The binder covers a stretch of β-strands, with neighbouring loops and a short piece of helix, on the PDZ domain of human caspase recruitment domain-containing protein 14. This surface mixes nonpolar side chains with polar and charged ones.

Target sequence: QVTMLAFQGDALLEQISVIGGNLTGIFIHRVTPGSAADQMALRPGTQIVMVDYEASEPLFKAVLEDTTLEEAVGLLRRVDGFCCLSVKVNT

The starting design is a helical minibinder of 66 residues: SLEQMAKGMSLRELEAFQRRLFREVRRKVERVSGSSKASRAKRQALAQRYQVKRDLVEEAKRRKSQ

Backbone model:
Amino acid sequence: QVTMLAFQGDALLEQISVIGGNLTGIFIHRVTPGSAADQMALRPGTQIVMVDYEASEPLFKAVLEDTTLEEAVGLLRRVDGFCCLSVKVNT
Amino acid sequence: SLEQMAKGMSLRELEAFQRRLFREVRRKVERVSGSSKASRAKRQALAQRYQVKRDLVEEAKRRKSQ
């Protein structure tokens, strides 16, 4: 099931890396020790399905279930502040 | 109910409401300090309440933008 985690996603791609894409989905590959993501107990293998973050108008939501890896990285790079990450946990 | 309120809102009103909900959860989560199990659970509960409301707003927006 989908769980939402809210945390300070400042420089989010310095806190996590992702793999996958297209029909596979986007999964966390590494989590930087000590980061806000680490402190929220995000773990490798967790799927990211969506991220909510504040940007220019309107408020942005990025859906990652059907993106290429390149598209997902581009979307996640825009996150530099408080965010809500919607994830699916395998167990 | 939130569902009934959302049905009566224009697309522009729904977008403004969504931004308000996001800023509200940000404010509430930012007041929770620490990295304990209890602090993480509290932040997760706040996020879950926001998620329910956000999903209702998104559904309402989808119906109006067809």
């Amino acid at each position: 099931q989908v769980t939402m985690l809210a945390f300070q996603g400042d420089a989010l791609l310095e806190q996590i890396s992702v793999i996958g894409g297209n029909l596979t989905g986007i999964f966390i590959h590494r989590v930087t020790p000590g980061s806000a993501a680490d402190q929220m107990a995000l773990r490798p293998g967790t799927q990211i399905v969506m991220v909510d973050y504040e940007a220019s108008e309107p408020l942005f939501k990025a859906v990652l279930e059907d993106t290429t890896l390149e598209e997902a990285v581009g979307l996640l790079r825009r996150v530099d502040g408080f965010c809500c990450l919607s994830v699916k946990v395998n167990t | 109910s939130l569902e009934q309120m959302a049905k009566g809102m224009s697309l522009r009103e729904l977008e403004a409401f969504q931004r308000r909900l996001f800023r509200e959860v940000r404010r509430k989560v930012e007041r929770v300090s620490g990295s304990s199990k209890a602090s993480r659970a509290k932040r997760q509960a706040l996020a879950q309440r926001y998620q329910v409301k956000r999903d209702l707003v998104e559904e309402a927006k989808r119906r109006k933008s067809q």

Every structure and outcome here is a computed prediction, and none has been measured in an experiment. Each variant is made from the incumbent, the best design so far, and compared with it. Target residues are always labelled as such, and all others belong to the binder.

## Variant 1

Problem: Would R40→H/Q51→L, both in helix 3, be a gain or a loss for binding to the target?

Solution: A predicted loss. Histidine keeps arginine's contact with target M40, and leucine reaches target V2, T3 and M4, where glutamine meets only the methionine. Elsewhere, E30 loses its hydrogen bond to target Q8. Shortening the side chain at 40 may cost more than the leucine adds, but the pair cannot be separated.

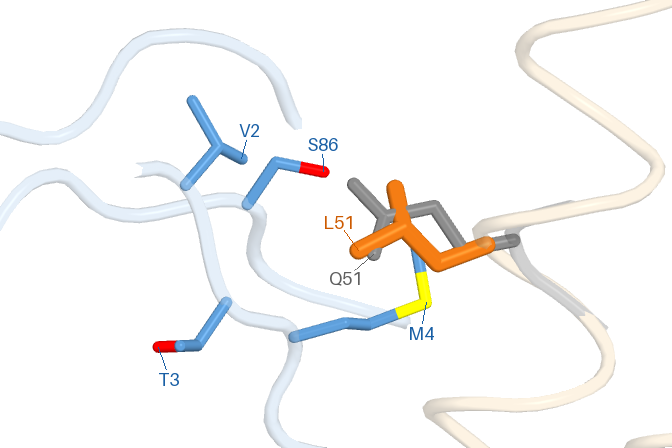
Q51→L beside target V2, T3, M4 and S86, with the old side chain gray, the new one orange and target residues blue. Only one of the repeated predictions is pictured each time, with dashes for its possible hydrogen bonds; a bond that most other predictions lack is treated as absent in the text.

## Variant 2

Problem: What happens to binding when the binder carries R23→F/Q51→V?

Solution: Predicted binding deteriorates. In helix 2, F23 still lies against target E54 but cannot form arginine's salt bridge. Valine, like glutamine, touches only target M4. Despite some new packing elsewhere, Y50 leaves target M4, E30 loses its hydrogen bond and R54 approaches the like charge of target K61. Any of these could contribute.

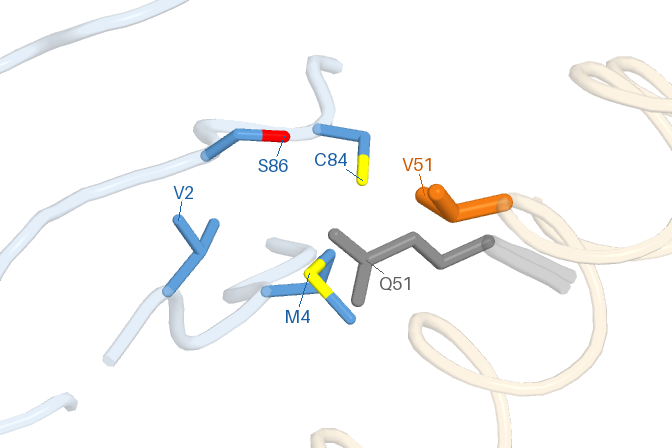
Q51→V with target V2, M4, C84 and S86.

## Variant 3

Problem: Does the V29→S/A47→E variant bind less well than the incumbent?

Solution: Yes, far less well in the prediction. Serine in helix 2 still touches target F82, though it is a poorer partner than valine for an aromatic ring. In helix 3, alanine rests on target M4, whereas glutamate meets target L5 and A6, hydrogen bonding to the latter's backbone. Placing polar groups against this nonpolar surface probably costs more than new hydrogen bonds repay.

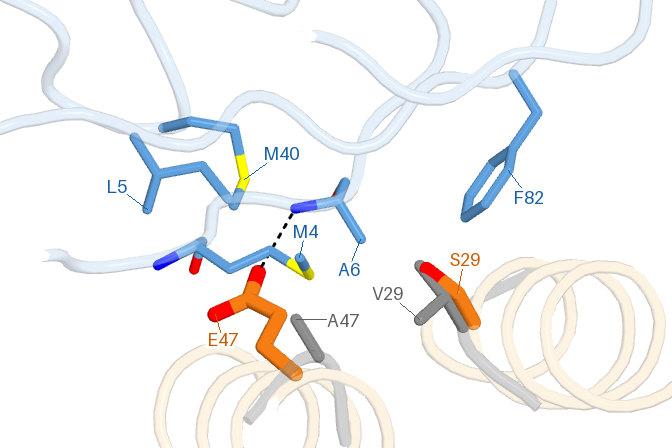
V29→S/A47→E among target M4, L5, A6, M40 and F82.

## Variant 4

Problem: Does R43→K/E58→D, in helix 3, disrupt association with the target?

Solution: No, predicted association is promoted, and this variant becomes the incumbent. Both substitutions preserve charge. K43 stays against target M40, while the shorter D58 keeps the salt bridge to target K61 without glutamate's additional packing. R40 gains contact with target A41. These small shifts do not clearly explain the gain.

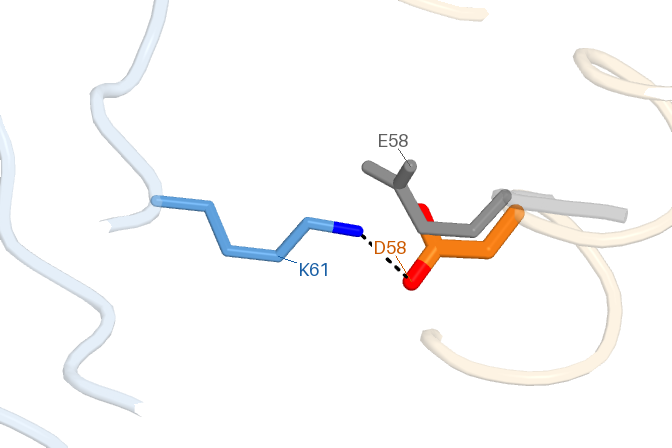
E58→D beside target K61.

## Variant 5

Problem: Would V25→A/R26→D, in helix 2, be a gain or a loss for binding?

Solution: A large predicted loss, and the binder can no longer be placed reliably. In the incumbent, V25 only grazes target F82 and C84, while R26 forms a salt bridge with target E54 and lies against target F82. Aspartate would put a negative charge near that glutamate, making it the likelier cause.

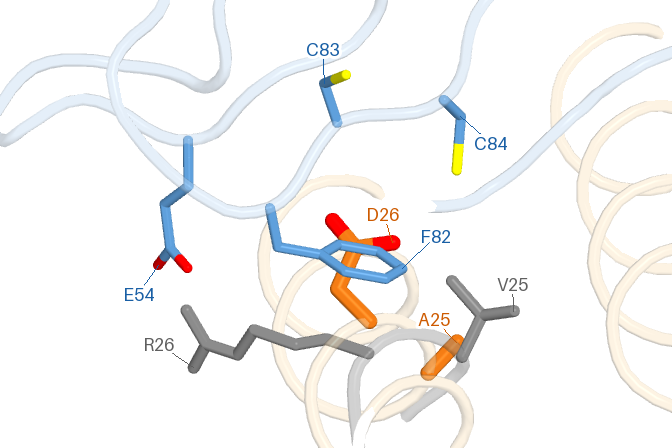
V25→A/R26→D laid onto the earlier design's pose, with target E54, F82, C83 and C84.

## Variant 6

Problem: What happens to binding with F22→V/R26→H in helix 2?

Solution: Predicted binding deteriorates sharply, leaving no dependable model of the complex. The incumbent's F22 nestles among target D52, Y53, E54, L59 and F82. Valine is probably too small to span them, and histidine lacks arginine's reach and steady positive charge. Either substitution could be responsible.

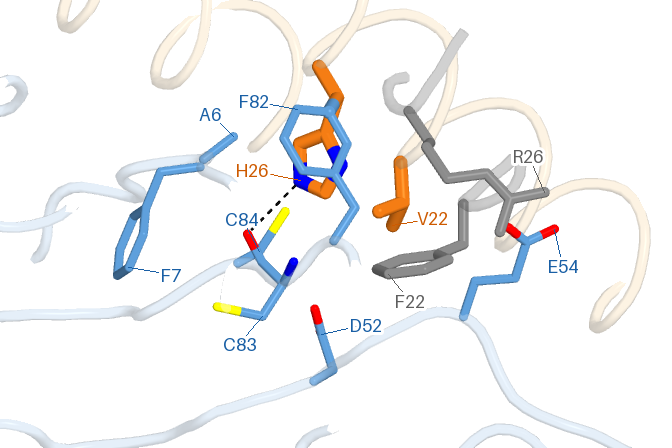
F22→V/R26→H with target D52, E54, F82 and C84.

## Variant 7

Problem: Does the F22→G/Y50→K variant bind less well than the incumbent?

Solution: Yes, it is predicted to bind far less well, and its position is uncertain. Glycine removes the broadly packed ring at 22 and tends to destabilize helices. In helix 3, lysine replaces a tyrosine that covers target M4 and C84 and hydrogen bonds to target D52. Losing both rings plausibly hollows out the interface.

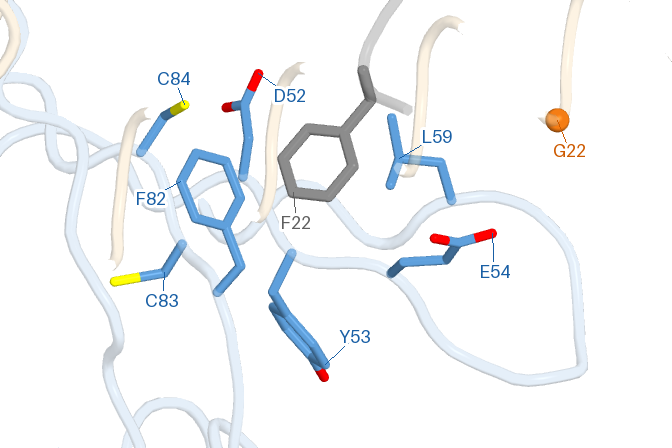
F22→G laid onto the earlier design's pose, with target D52, Y53, E54, L59 and F82.

## Variant 8

Problem: Does F22→N/V29→W disrupt association with the target?

Solution: Yes, predicted association is severely disrupted, and no trustworthy arrangement emerges. Small, polar asparagine is unlikely to reproduce phenylalanine's packing. Tryptophan adds bulk where valine meets target F82, but it does not rescue the design and might crowd that site.

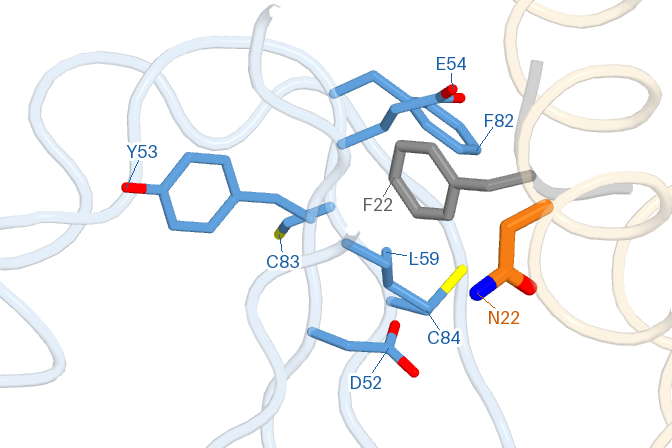
F22→N among target D52, Y53, E54, L59 and F82.

## Variant 9

Problem: Would V25→I/E30→D, in helix 2, be a gain or a loss for binding?

Solution: Neither one, by prediction, so the incumbent stays. The larger isoleucine turns a glancing contact with target F82 into steady packing, and aspartate preserves glutamate's hydrogen bond to target Q8. R23 loses its packing against target E54. These conservative substitutions appear to be tolerated, or to offset each other.

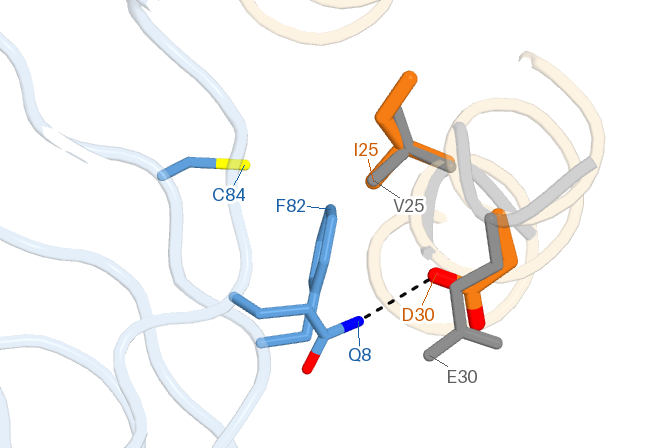
V25→I/E30→D with target Q8, F82 and C84.

## Variant 10

Problem: What happens to binding when the binder carries Q44→F/K61→I in helix 3?

Solution: Predicted binding improves, and both substitutions are carried forward. Glutamine at 44 touches target L5, while phenylalanine covers target T3 as well. Binder position 61 makes no lasting contact before or after. Q18 gains a hydrogen bond to target K61, Q48 gains one to the backbone of target M4, and Q51 reaches target T3. A ring lying against the strand is a plausible explanation, although its effect is not isolated.

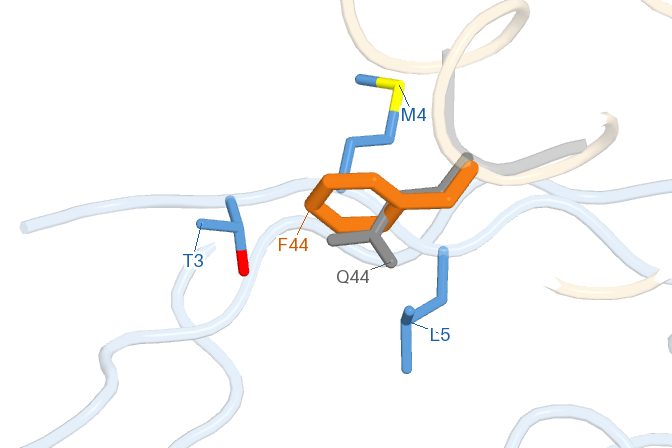
Q44→F beside target T3, M4 and L5.

## Variant 11

Problem: Does the V29→Y/F44→S variant bind less well than the incumbent?

Solution: Yes, its computed binding is weaker. Tyrosine keeps valine's contact with target F82, adds target A6 and F7, and hydrogen bonds to the backbone of target A6. Serine, however, gives up target T3 and L5 and only brushes target M40. Contacts with target Q8, Q39 and A41 also disappear. The missing ring at 44, the extra bulk at 29, or both may be responsible.

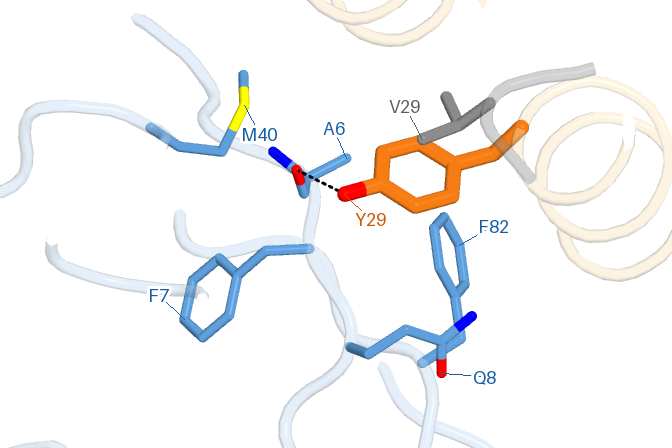
V29→Y with target A6, F7, Q8, M40 and F82.

## Variant 12

Problem: Does R26→L/Q51→L disrupt association with the target?

Solution: Yes, modelled association is badly disrupted, with no reliable placement of the binder. Leucine at 26 cannot replace arginine's salt bridge to target E54, even if it could still touch target F82. That seems more damaging than putting a nonpolar side chain at 51, where glutamine lies against target T3 and M4.

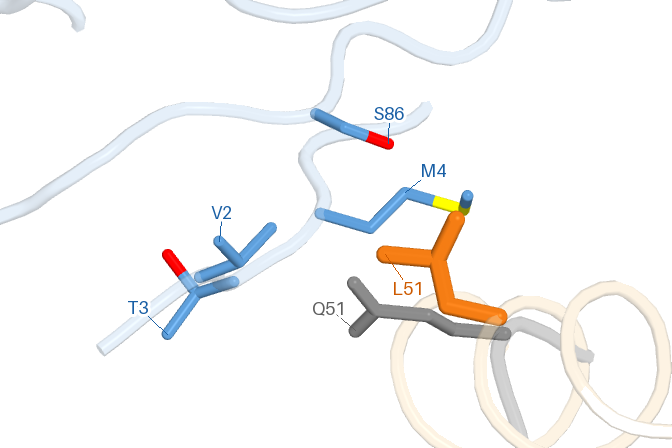
Q51→L laid onto the earlier design's pose, with target V2, T3, M4 and S86.

## Variant 13

Problem: Would F44→Y/D58→P be a gain or a loss for binding?

Solution: A loss is predicted. Tyrosine keeps target L5 but trades target T3 for target M40, whose backbone it hydrogen bonds. Proline removes the salt bridge to target K61, and Q18 loses its hydrogen bond to that same lysine. Lacking a backbone amide hydrogen, proline may also distort helix 3.

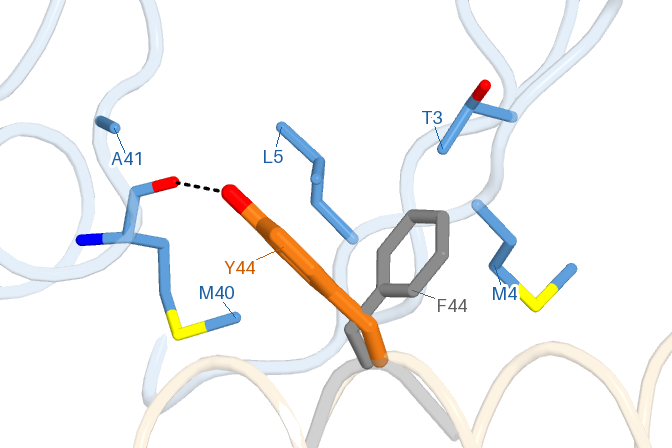
F44→Y with target T3, L5, M40 and A41.

## Variant 14

Problem: What happens to binding with R26→E/Y50→F?

Solution: Binding is expected to deteriorate greatly, and the modelled complex is too uncertain to interpret. Glutamate reverses the charge facing target E54. Phenylalanine retains a ring that could cover target M4 and C84 but lacks the hydroxyl that bonds to target D52. Two acidic target residues would each lose a partner, a likely reason for the drop.

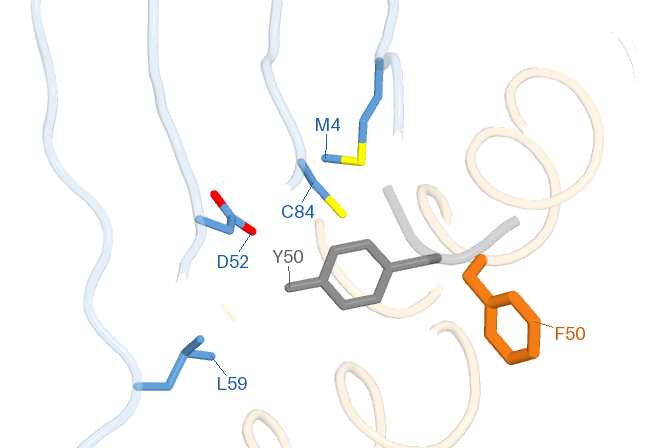
Y50→F laid onto the earlier design's pose, with target M4, D52, L59 and C84.

## Variant 15

Problem: Does the R19→A/F22→Y variant, altered in helix 2, bind less well than the incumbent?

Solution: Yes, far less well by prediction, and it finds no convincing position on the target. Alanine removes the long side chain resting on target L59. Tyrosine adds only a hydroxyl, but the site around F22 may have no room or partner for it. The blame cannot be assigned to either alone.

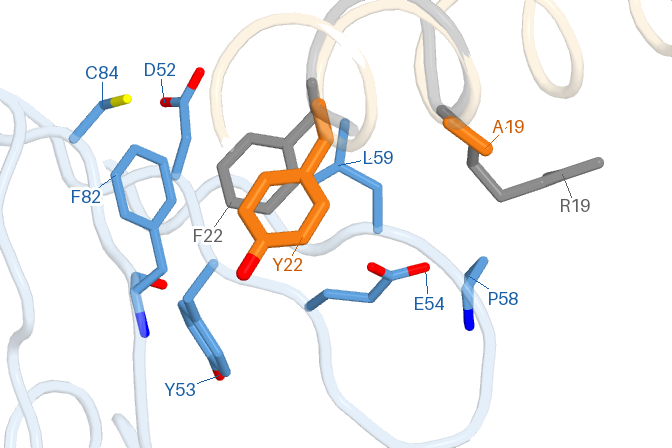
R19→A/F22→Y laid onto the earlier design's pose, with target D52, Y53, E54, P58, L59 and F82.

## Variant 16

Problem: Does R23→D/F44→W disrupt association with the target?

Solution: No, predicted association is essentially unaffected, and the incumbent stays. Aspartate gives up both the packing and the salt bridge with target E54. Tryptophan exchanges packing against target T3 and L5 for a hydrogen bond to that threonine, which also gains one from Q48. Either the salt bridge at 23 matters little or the new bonds compensate.

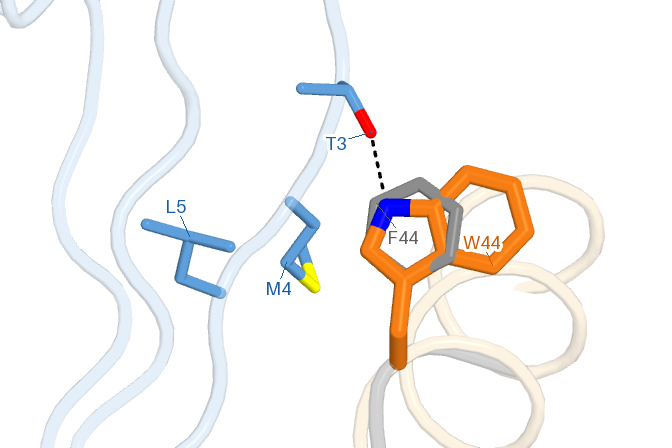
F44→W beside target T3, M4 and L5.

## Variant 17

Problem: Would R40→L/R54→K, in helix 3, be a gain or a loss for binding?

Solution: A computed loss. Leucine keeps target M40 but loses arginine's contact with target A41 and its hydrogen bond to the backbone of target Q39. Lysine preserves the salt bridge to target D52 and lies against target M4 and D52, yet drops the hydrogen bond to target S86. Q48 also loses its bond to the target backbone. Arginine's capacity for several hydrogen bonds may matter at either position.

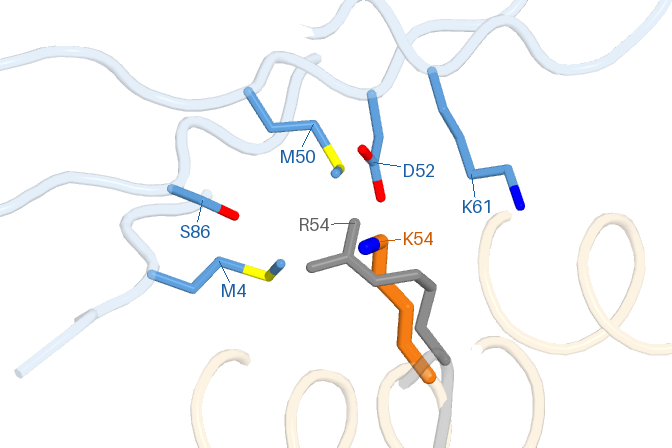
R54→K with target M4, M50, D52, K61 and S86.

## Variant 18

Problem: What happens to binding when the binder carries F17→L/Q51→L?

Solution: Predicted binding improves, making this the incumbent. Position 17, in helix 2, has no persistent target contact with either side chain. L51 keeps target T3 and M4 and adds target V2, while R54 gains packing with target D52 and V25 slips away from target F82. Leucine plausibly suits this largely nonpolar stretch of strand. If so, variants 1 and 12 suffer from their other substitutions, though a contribution from L17 here cannot be excluded.

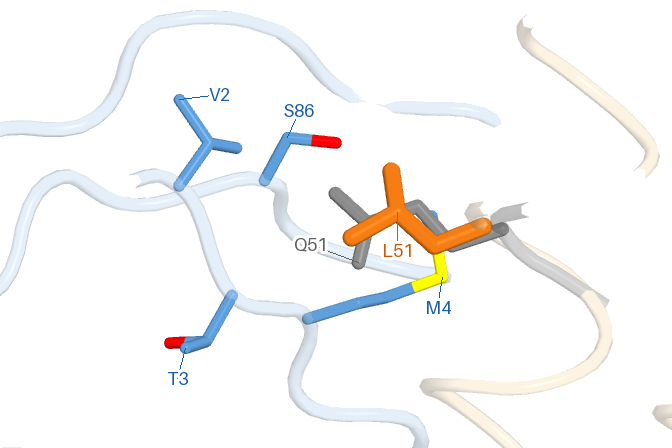
Q51→L beside target V2, T3, M4 and S86.

## What the target wants

The best design carries F17→L/R43→K/Q44→F/Q51→L/E58→D/K61→I. It is predicted to bind far better than the starting design, and its interface is modelled with confidence.

Final sequence: SLEQMAKGMSLRELEALQRRLFREVRRKVERVSGSSKASRAKKFALAQRYLVKRDLVDEAIRRKSQ

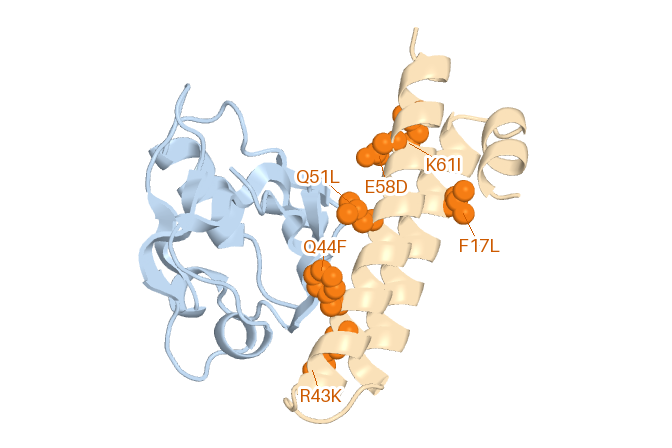
The whole final complex, with the target pale blue, the binder pale orange and side chains that differ from the start as orange spheres.

Because the substitutions come in pairs, preferences at single positions are inferences. On helix 2, the predictions favor phenylalanine at 22, seated among target D52, Y53, E54, L59, F82 and C84, and arginine at 26, reaching target E54 and F82. Every variant that replaces either fares far worse. Valine at 29 appears to suit target F82, and either acidic side chain at 30 can bond to target Q8. Position 23 seems more forgiving.

On helix 3, they favor nonpolar cover for the strand from target V2 to L5: phenylalanine or possibly tryptophan at 44, a small alanine at 47 and leucine at 51. Around these, they favor Y50 and R54 as partners for target D52, R40 and K43 against target M40, and an acidic residue at 58 facing target K61.

The predictions argue against shrinking or hydroxylating the ring at 22, removing the positive charge at 26, placing small polar or acidic side chains against the nonpolar patches, and introducing proline into helix 3.